The target is an AbrB/MazE/SpoVT family DNA-binding domain-containing protein from Salipaludibacillus agaradhaerens.

Target sequence: MENAHHLTLINTHLTCTFSRHQTVRLPYELRKKLPFLQRESVSVIFGDNQHEIKIVRPGPESYHNEMSVNKNGTIRIPSEIKKFMSIKEGDVLSIFLFHNHEGLVLYRC

Starting nanobody, numbered sequentially along the chain: QVQLVESGGALVQPGGSLRLSCAASGFTVSSKAMRWYRQAPGKEREWVAGMAGGSDRTSYEDSVKGRFTISRDDARNTVYLQMNSLKPEDTAVYYCNVYVGRLYWGQGTQVTVSS

Here is the predicted structure of the unmutated complex.
């Protein structure tokens, strides 16, 4: 059941790691070719379950979910998401892409 | 199509209780992560509680843990926030929230805790 998103998403075959500073760094090769990641910020929100984080275009409805993307592709993960997923330093997240290229799912096995 | 409608906000005295409701349409609440947020005047909207899709896993902001309980009724497609031992600092507009292709928010319901 958790794999249903993997069947409808594009597997990038890339990963990122959750740091001790509550951040992830998106690989340059991914960020360079996806326009929504070249913005100053993204919306970082809960996935549908405790294994996923969604990263999408910010909009007027983003509010506190809007996070800066620094120039090396680093994004802070909101504390509520860390708590909900029980994610910790060193966890590796697989990166999946929406078919429309307007969002990502970070998945922890 | 996706719609969230909060209700149940009221004026209550400190120590009182309220139950908020978030009636959802256009999606099935049990399949999505559902969340409660609140916003006090002049402050940023802050997360209060969340419930996972596909399970009963819940989590809470530290300041409400032990006092607030999120739950859902799948037959009514509704999410609840039971708020006990209310304090003046709980005064805010409360919103429910879901992601279904994009973020959706309800219009909010006002909770005022005052003597």
């Amino acid at each position: 059941m958790e794999n249903a998103h993997h069947l409808t998403l594009i597997n990038t075959h890339l990963t990122c790691t959750f740091s001790r500073h509550q951040t992830v760094r998106l690989p340059y090769e991914l960020r360079k070719k996806l326009p929504f990641l070249q913005r100053e910020s993204v919306s970082v929100i809960f996935g549908d379950n405790q294994h996923e984080i969604k990263i999408v275009r910010p909009g007027p409805e983003s509010y506190h979910n809007e996070m800066s993307v620094n120039k090396n592709g680093t994004i802070r993960i909101p504390s509520e998401i860390k708590k909900f997923m029980s994610i910790k330093e060193g966890d590796v997240l697989s990166i999946f892409l929406f078919h429309n290229h307007e969002g990502l799912v970070l998945y922890r096995c | 199509q996706v719609q969230l409608v909060e209700s149940g906000g009221a004026l209550v005295q400190p120590g009182g209780s309220l139950r908020l409701s978030c009636a959802a349409s256009g999606f099935t609440v049990s399949s999505k992560a559902m969340r409660w947020y609140r916003q006090a005047p002049g402050k940023e909207r802050e997360w209060v509680a969340g419930m996972a899709g596909g399970s009963d896993r819940t989590s809470y902001e530290d300041s409400v843990k032990g006092r607030f309980t999120i739950s859902r009724d799948d037959a009514r497609n509704t999410v609840y926030l039971q708020m006990n031992s209310l304090k003046p600092e709980d005064t805010a507009v409360y919103y429910c929230n879901v992601y279904v292709g994009r973020l959706y928010w309800g219009q909010g319901t006002q909770v005022t805790v005052s003597s």

All the structures and binding effects described here are predicted by computation, and none is a laboratory measurement.

R57H in the binder, compared with the starting design, produces much tighter predicted binding. The arginine, in CDR2, lies against target Q50 and hydrogen bonds to target S86 and the backbone of target F84. Histidine gives up S86 but keeps the rest, and it also rests against F84 itself. A compact ring probably suits this aromatic neighbor better than a long, flexible cation does. Binder V100 also picks up a contact with target H5. This mutant becomes the running best.

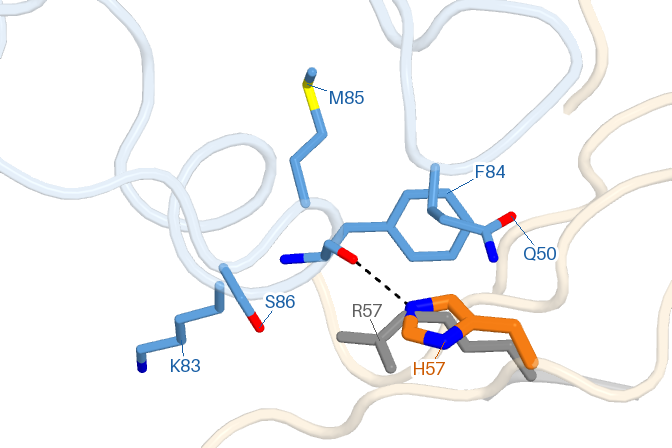
R57H beside target Q50, F84 and S86, with the old side chain in gray, the new one in orange and target residues in blue. Dashes in these pictures mark polar contacts in a single prediction; the discussion ignores those that don't recur across predictions.

For G101Y, the prediction is a binder on par with the running best. The CDR3 glycine only grazes target H5, and the tyrosine finds no lasting partner, so the added ring seems to have nothing to work with. The mutation is not kept.

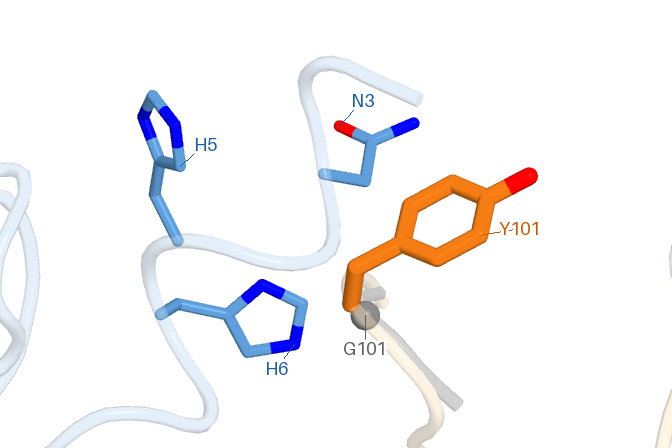
G101Y with target N3, H5 and H6.

K32R/L103E is expected to leave binding about as it is. In CDR1, arginine preserves the salt bridge that lysine makes with target D48. In CDR3, glutamate trades the leucine's contacts with target I45 and E61 for a hydrogen bond to target N65. That could be an even exchange, though the pair could also hide opposing effects. Neither mutation is carried forward.

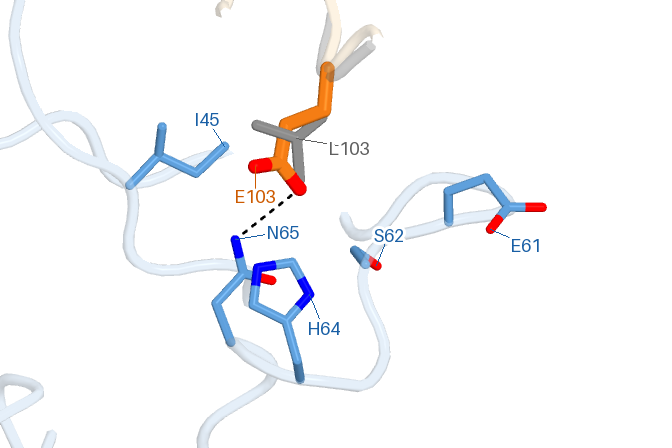
L103E with target I45, E61 and N65.

H57Q produces much looser predicted binding than the running best. Glutamine still touches target F84, but it loses both the hydrogen bond to that residue's backbone and the contact with target Q50. Binder W47 also comes away from target K83. A polar side chain of similar size is apparently not enough here, and H57 stays.

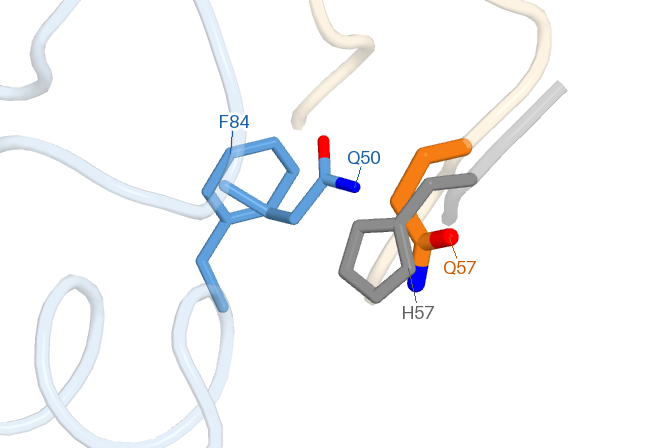
H57Q with target Q50 and F84.

The T28I/Y104T mutant comes out level with the running best in predicted binding. T28, in CDR1, has a backbone hydrogen bond with target E2 that disappears with isoleucine. Position 104, in CDR3, has no persistent contact as either tyrosine or threonine. Both positions look peripheral, and the pair is dropped.

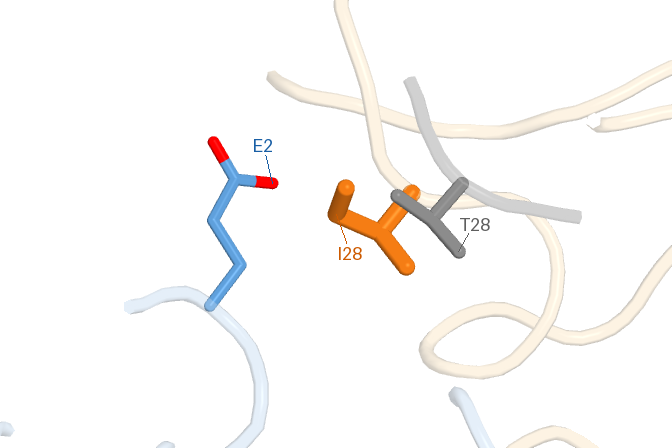
T28I with target E2.

G53L is expected to weaken binding greatly. This CDR2 glycine hydrogen bonds to target D48, backbone to backbone. Leucine keeps that bond and adds contact with D48, so the local contacts do not explain the loss. A branched hydrocarbon may be unwelcome beside the carboxylate, or it may strain a loop that is comfortable with glycine. The glycine is retained.

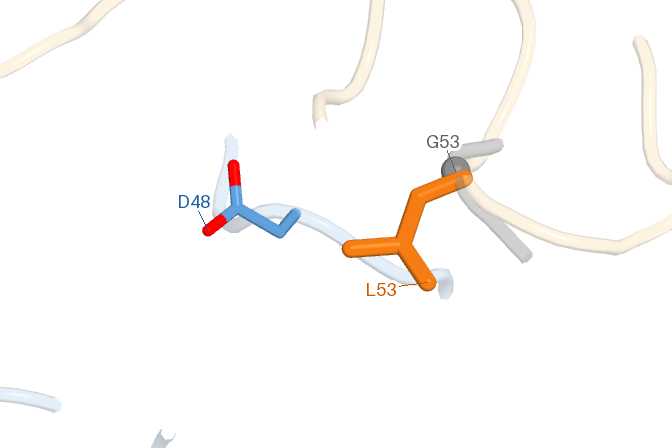
G53L with target D48.

H57Y gives predicted binding equivalent to that of the running best. Tyrosine reproduces the histidine's contacts with target Q50 and F84, including the hydrogen bond to the F84 backbone, although binder A52 loses touch with F84. Taken with the arginine and glutamine results, this suggests that position 57 does best with a ring that can also donate a hydrogen bond. With nothing gained, histidine remains.

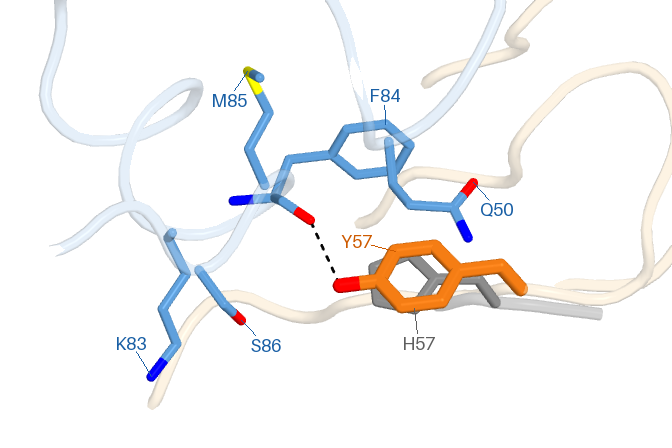
H57Y with target Q50 and F84.

For R35K, the prediction is a tighter binder than the running best. Both side chains reach from CDR1 to target F46, so the contacts offer no clear reason for the gain. Lysine keeps the charge and may simply fit beside the ring more easily than the broad guanidinium group does. The contact between binder V100 and target H5 is lost, which suggests it is dispensable. R35K joins R57H in the running best.

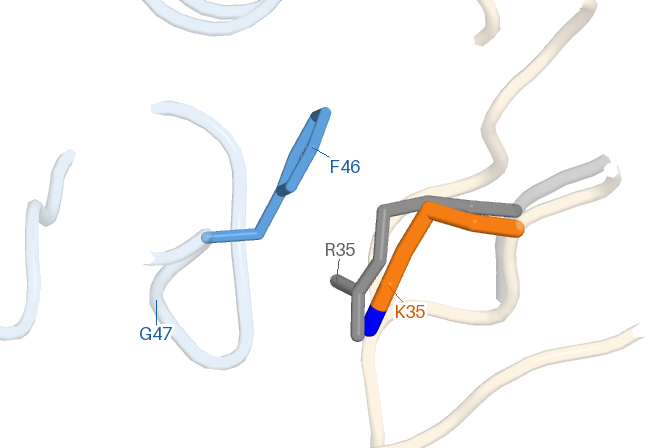
R35K with target F46 and G47.

S31H/G53K is expected to make little difference to binding. In CDR1, serine brushes target D48, and histidine brushes both D48 and target E2. K53 keeps the backbone bond to D48 and lies against that residue, while binder K32 loses its salt bridge and binder A33 alters its hydrogen bonding to D48. Position 53 can therefore take a side chain, at least alongside S31H. Lysine may suit the acidic neighbor better than leucine does, but the pair cannot settle that, and it is not kept.

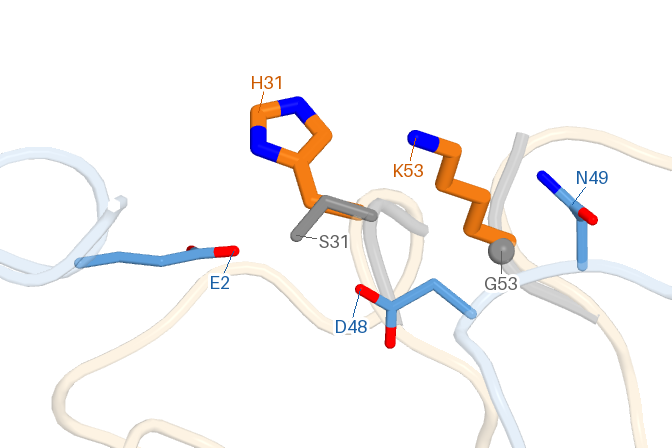
S31H/G53K with target E2, D48 and N49.

K35W produces far looser predicted binding than the running best. Tryptophan reaches target F84 as well as F46, which might look attractive. However, the backbone-to-backbone hydrogen bond between binder A33 and target D48 is lost, as is the contact of binder L103 with target S62. The indole probably takes up too much room and shifts its neighbors, which fits with lysine outperforming the bulkier arginine. K35 stays.

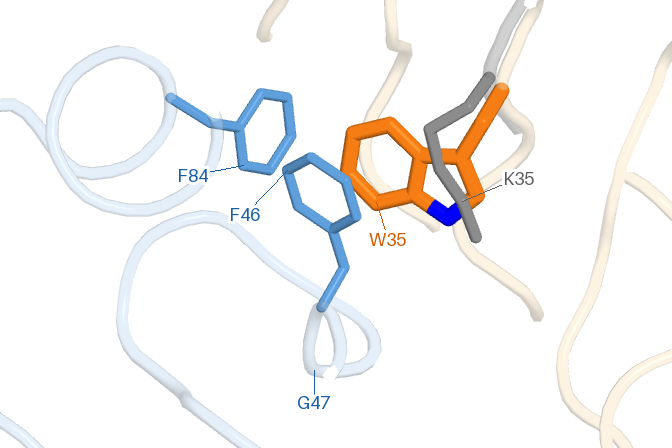
K35W with target F46 and F84.

The K32S mutant is predicted to bind about as well as the running best. The salt bridge with target D48 goes, leaving only a glancing contact from serine. The ion pair apparently contributes little, as is common when water competes for both charges. The lysine is left in place.

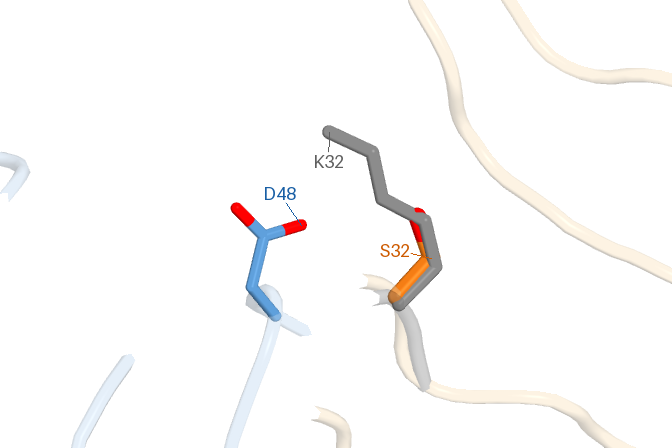
K32S with target D48.

A52N is expected to weaken binding severely. The CDR2 alanine sits against target N49 and F84. Asparagine keeps N49 and forms hydrogen bonds with target Q50, including its backbone, but it loses F84. Lost contact alone is unlikely to be the cause, since A52 also leaves F84 in the H57Y mutant without a predicted cost. More likely the larger, polar amide fits poorly where a methyl group sits easily. Alanine is retained.

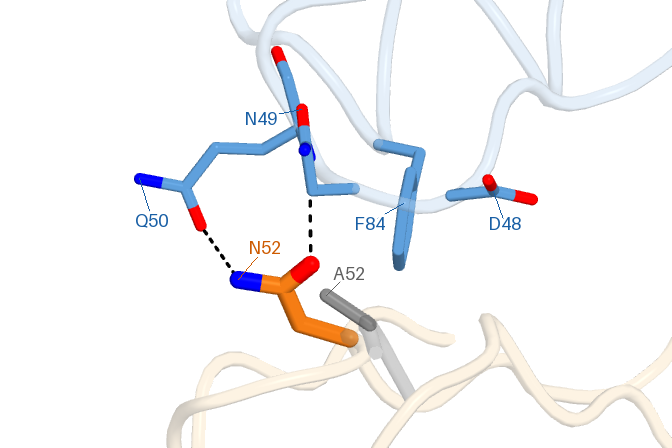
A52N with target N49, Q50 and F84.

L103N yields predicted binding much like that of the running best. Leucine touches target I45, E61 and S62, whereas asparagine touches only E61. Binder Y37 and W105 gain contact with target H64, which may compensate, while binder K32 moves close to the like charge of target K54. Hydrophobicity at 103 does not seem essential, but the mutation offers no advantage and is dropped.

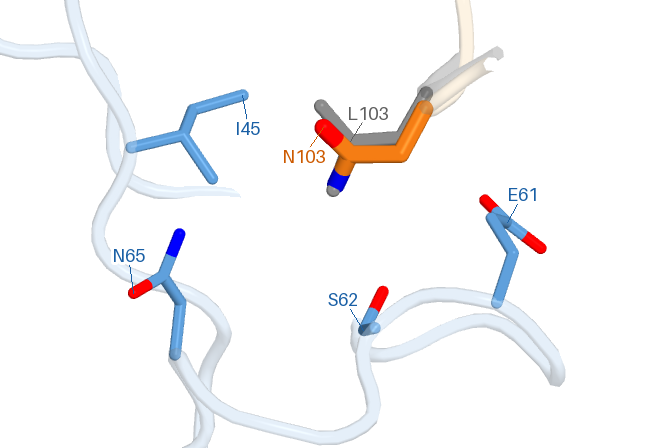
L103N with target I45, E61 and S62.

For S31G/L103I, the predicted outcome is again a match for the running best. Glycine, like serine, only skims target D48, and isoleucine preserves the leucine's contacts with target I45, E61 and S62. The interface is essentially unchanged, and neither mutation is taken forward.

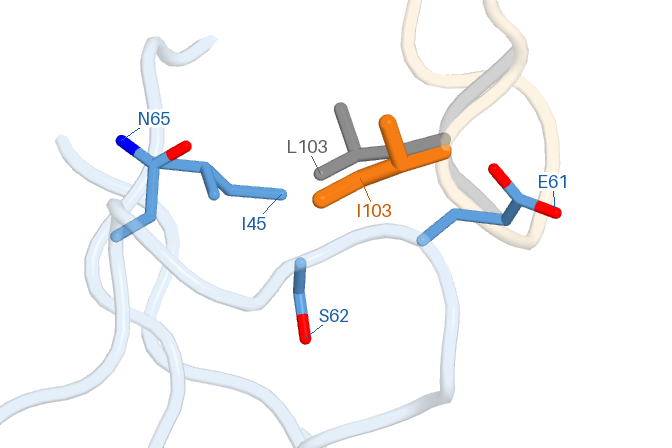
L103I with target I45, E61 and S62.

G50A/D56S is expected to improve binding. Both positions are in CDR2. Binder G50 hardly reaches target F84, whereas the alanine's methyl group meets both F46 and F84, plausibly filling a small gap between the rings. Position 56 has no stable contact before or after, and binder W105 gains contact with target H64. The alanine is the more obvious explanation, but it is not tested alone, and removing the aspartate's charge could also matter. Both mutations enter the running best.

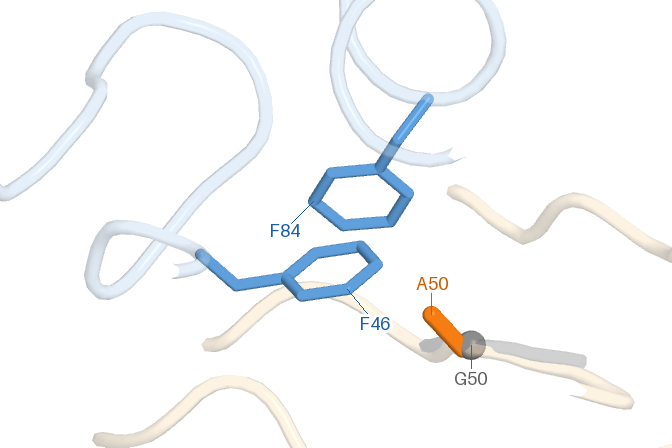
G50A with target F46 and F84.

Y99L/R102Y produces much weaker predicted binding than the running best. In CDR3, Y99 spans target I45, K54 and V56, and the shorter leucine no longer reaches V56. R102 makes a marginal contact with target E61, while tyrosine there has no steady partner. Lost hydrophobic coverage and lost charge near E61 could both contribute, and the pair is discarded.

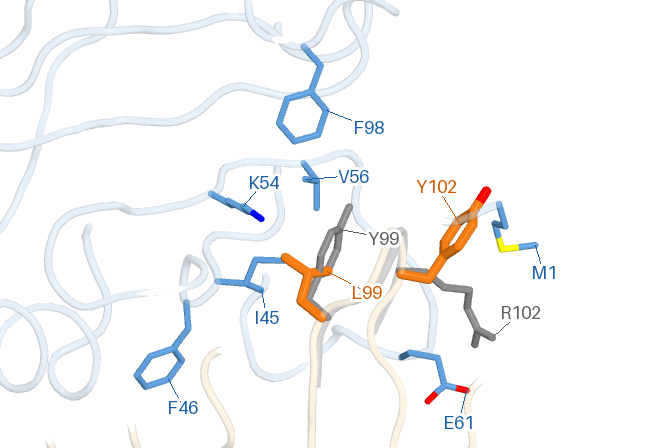
Y99L/R102Y with target I45, K54, V56 and E61.

Y99L by itself is also predicted to bind more loosely than the running best, though the drop is smaller. Leucine again keeps target I45 and K54 and misses V56, so the tyrosine's reach and flat face seem to matter on these strand residues. The comparison suggests that R102Y adds a penalty of its own, at least alongside L99. Y99 stays.

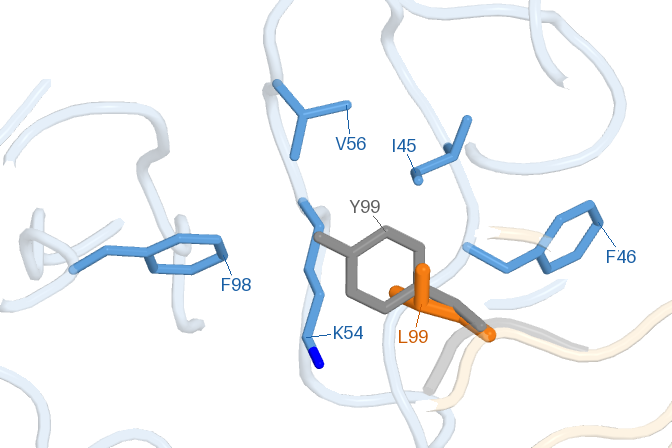
Y99L with target I45, K54 and V56.

The best design overall carries R35K/G50A/D56S/R57H. It is predicted to bind far better than the starting nanobody, and its interface is modelled with confidence.

Final sequence: QVQLVESGGALVQPGGSLRLSCAASGFTVSSKAMKWYRQAPGKEREWVAAMAGGSSHTSYEDSVKGRFTISRDDARNTVYLQMNSLKPEDTAVYYCNVYVGRLYWGQGTQVTVSS

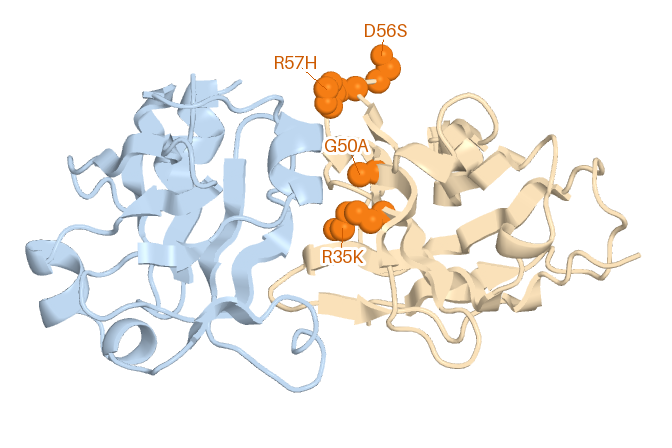
The whole final complex, with the target in pale blue, the binder in pale orange and side chains that differ from the start as orange spheres.

The predictions favor a binder that fits closely around target F46 and F84. That means a slim lysine at binder position 35, small residues such as alanine at 50 and 52, and histidine or tyrosine at 57, where the ring lies against target Q50 and F84 and hydrogen bonds to the F84 backbone. They also favor tyrosine at 99 to cover target I45, K54 and V56. Binder A33 and G53 hold target D48 through backbone hydrogen bonds. Binder Y37, W47, S59, D62 and W105 complete the interface around target E61, H64, E80, K83 and F84, although their importance is untested.

Binder positions 28, 31, 32, 101, 103 and 104 appear tolerant of the substitutions tried. The changes to avoid, by these predictions, are tryptophan at 35, asparagine at 52, leucine at 53, glutamine at 57 and leucine at 99, especially with tyrosine at 102. Several of those add contacts and still fare worse, so side chains that fit the available space are favored over ones that merely touch more of the target.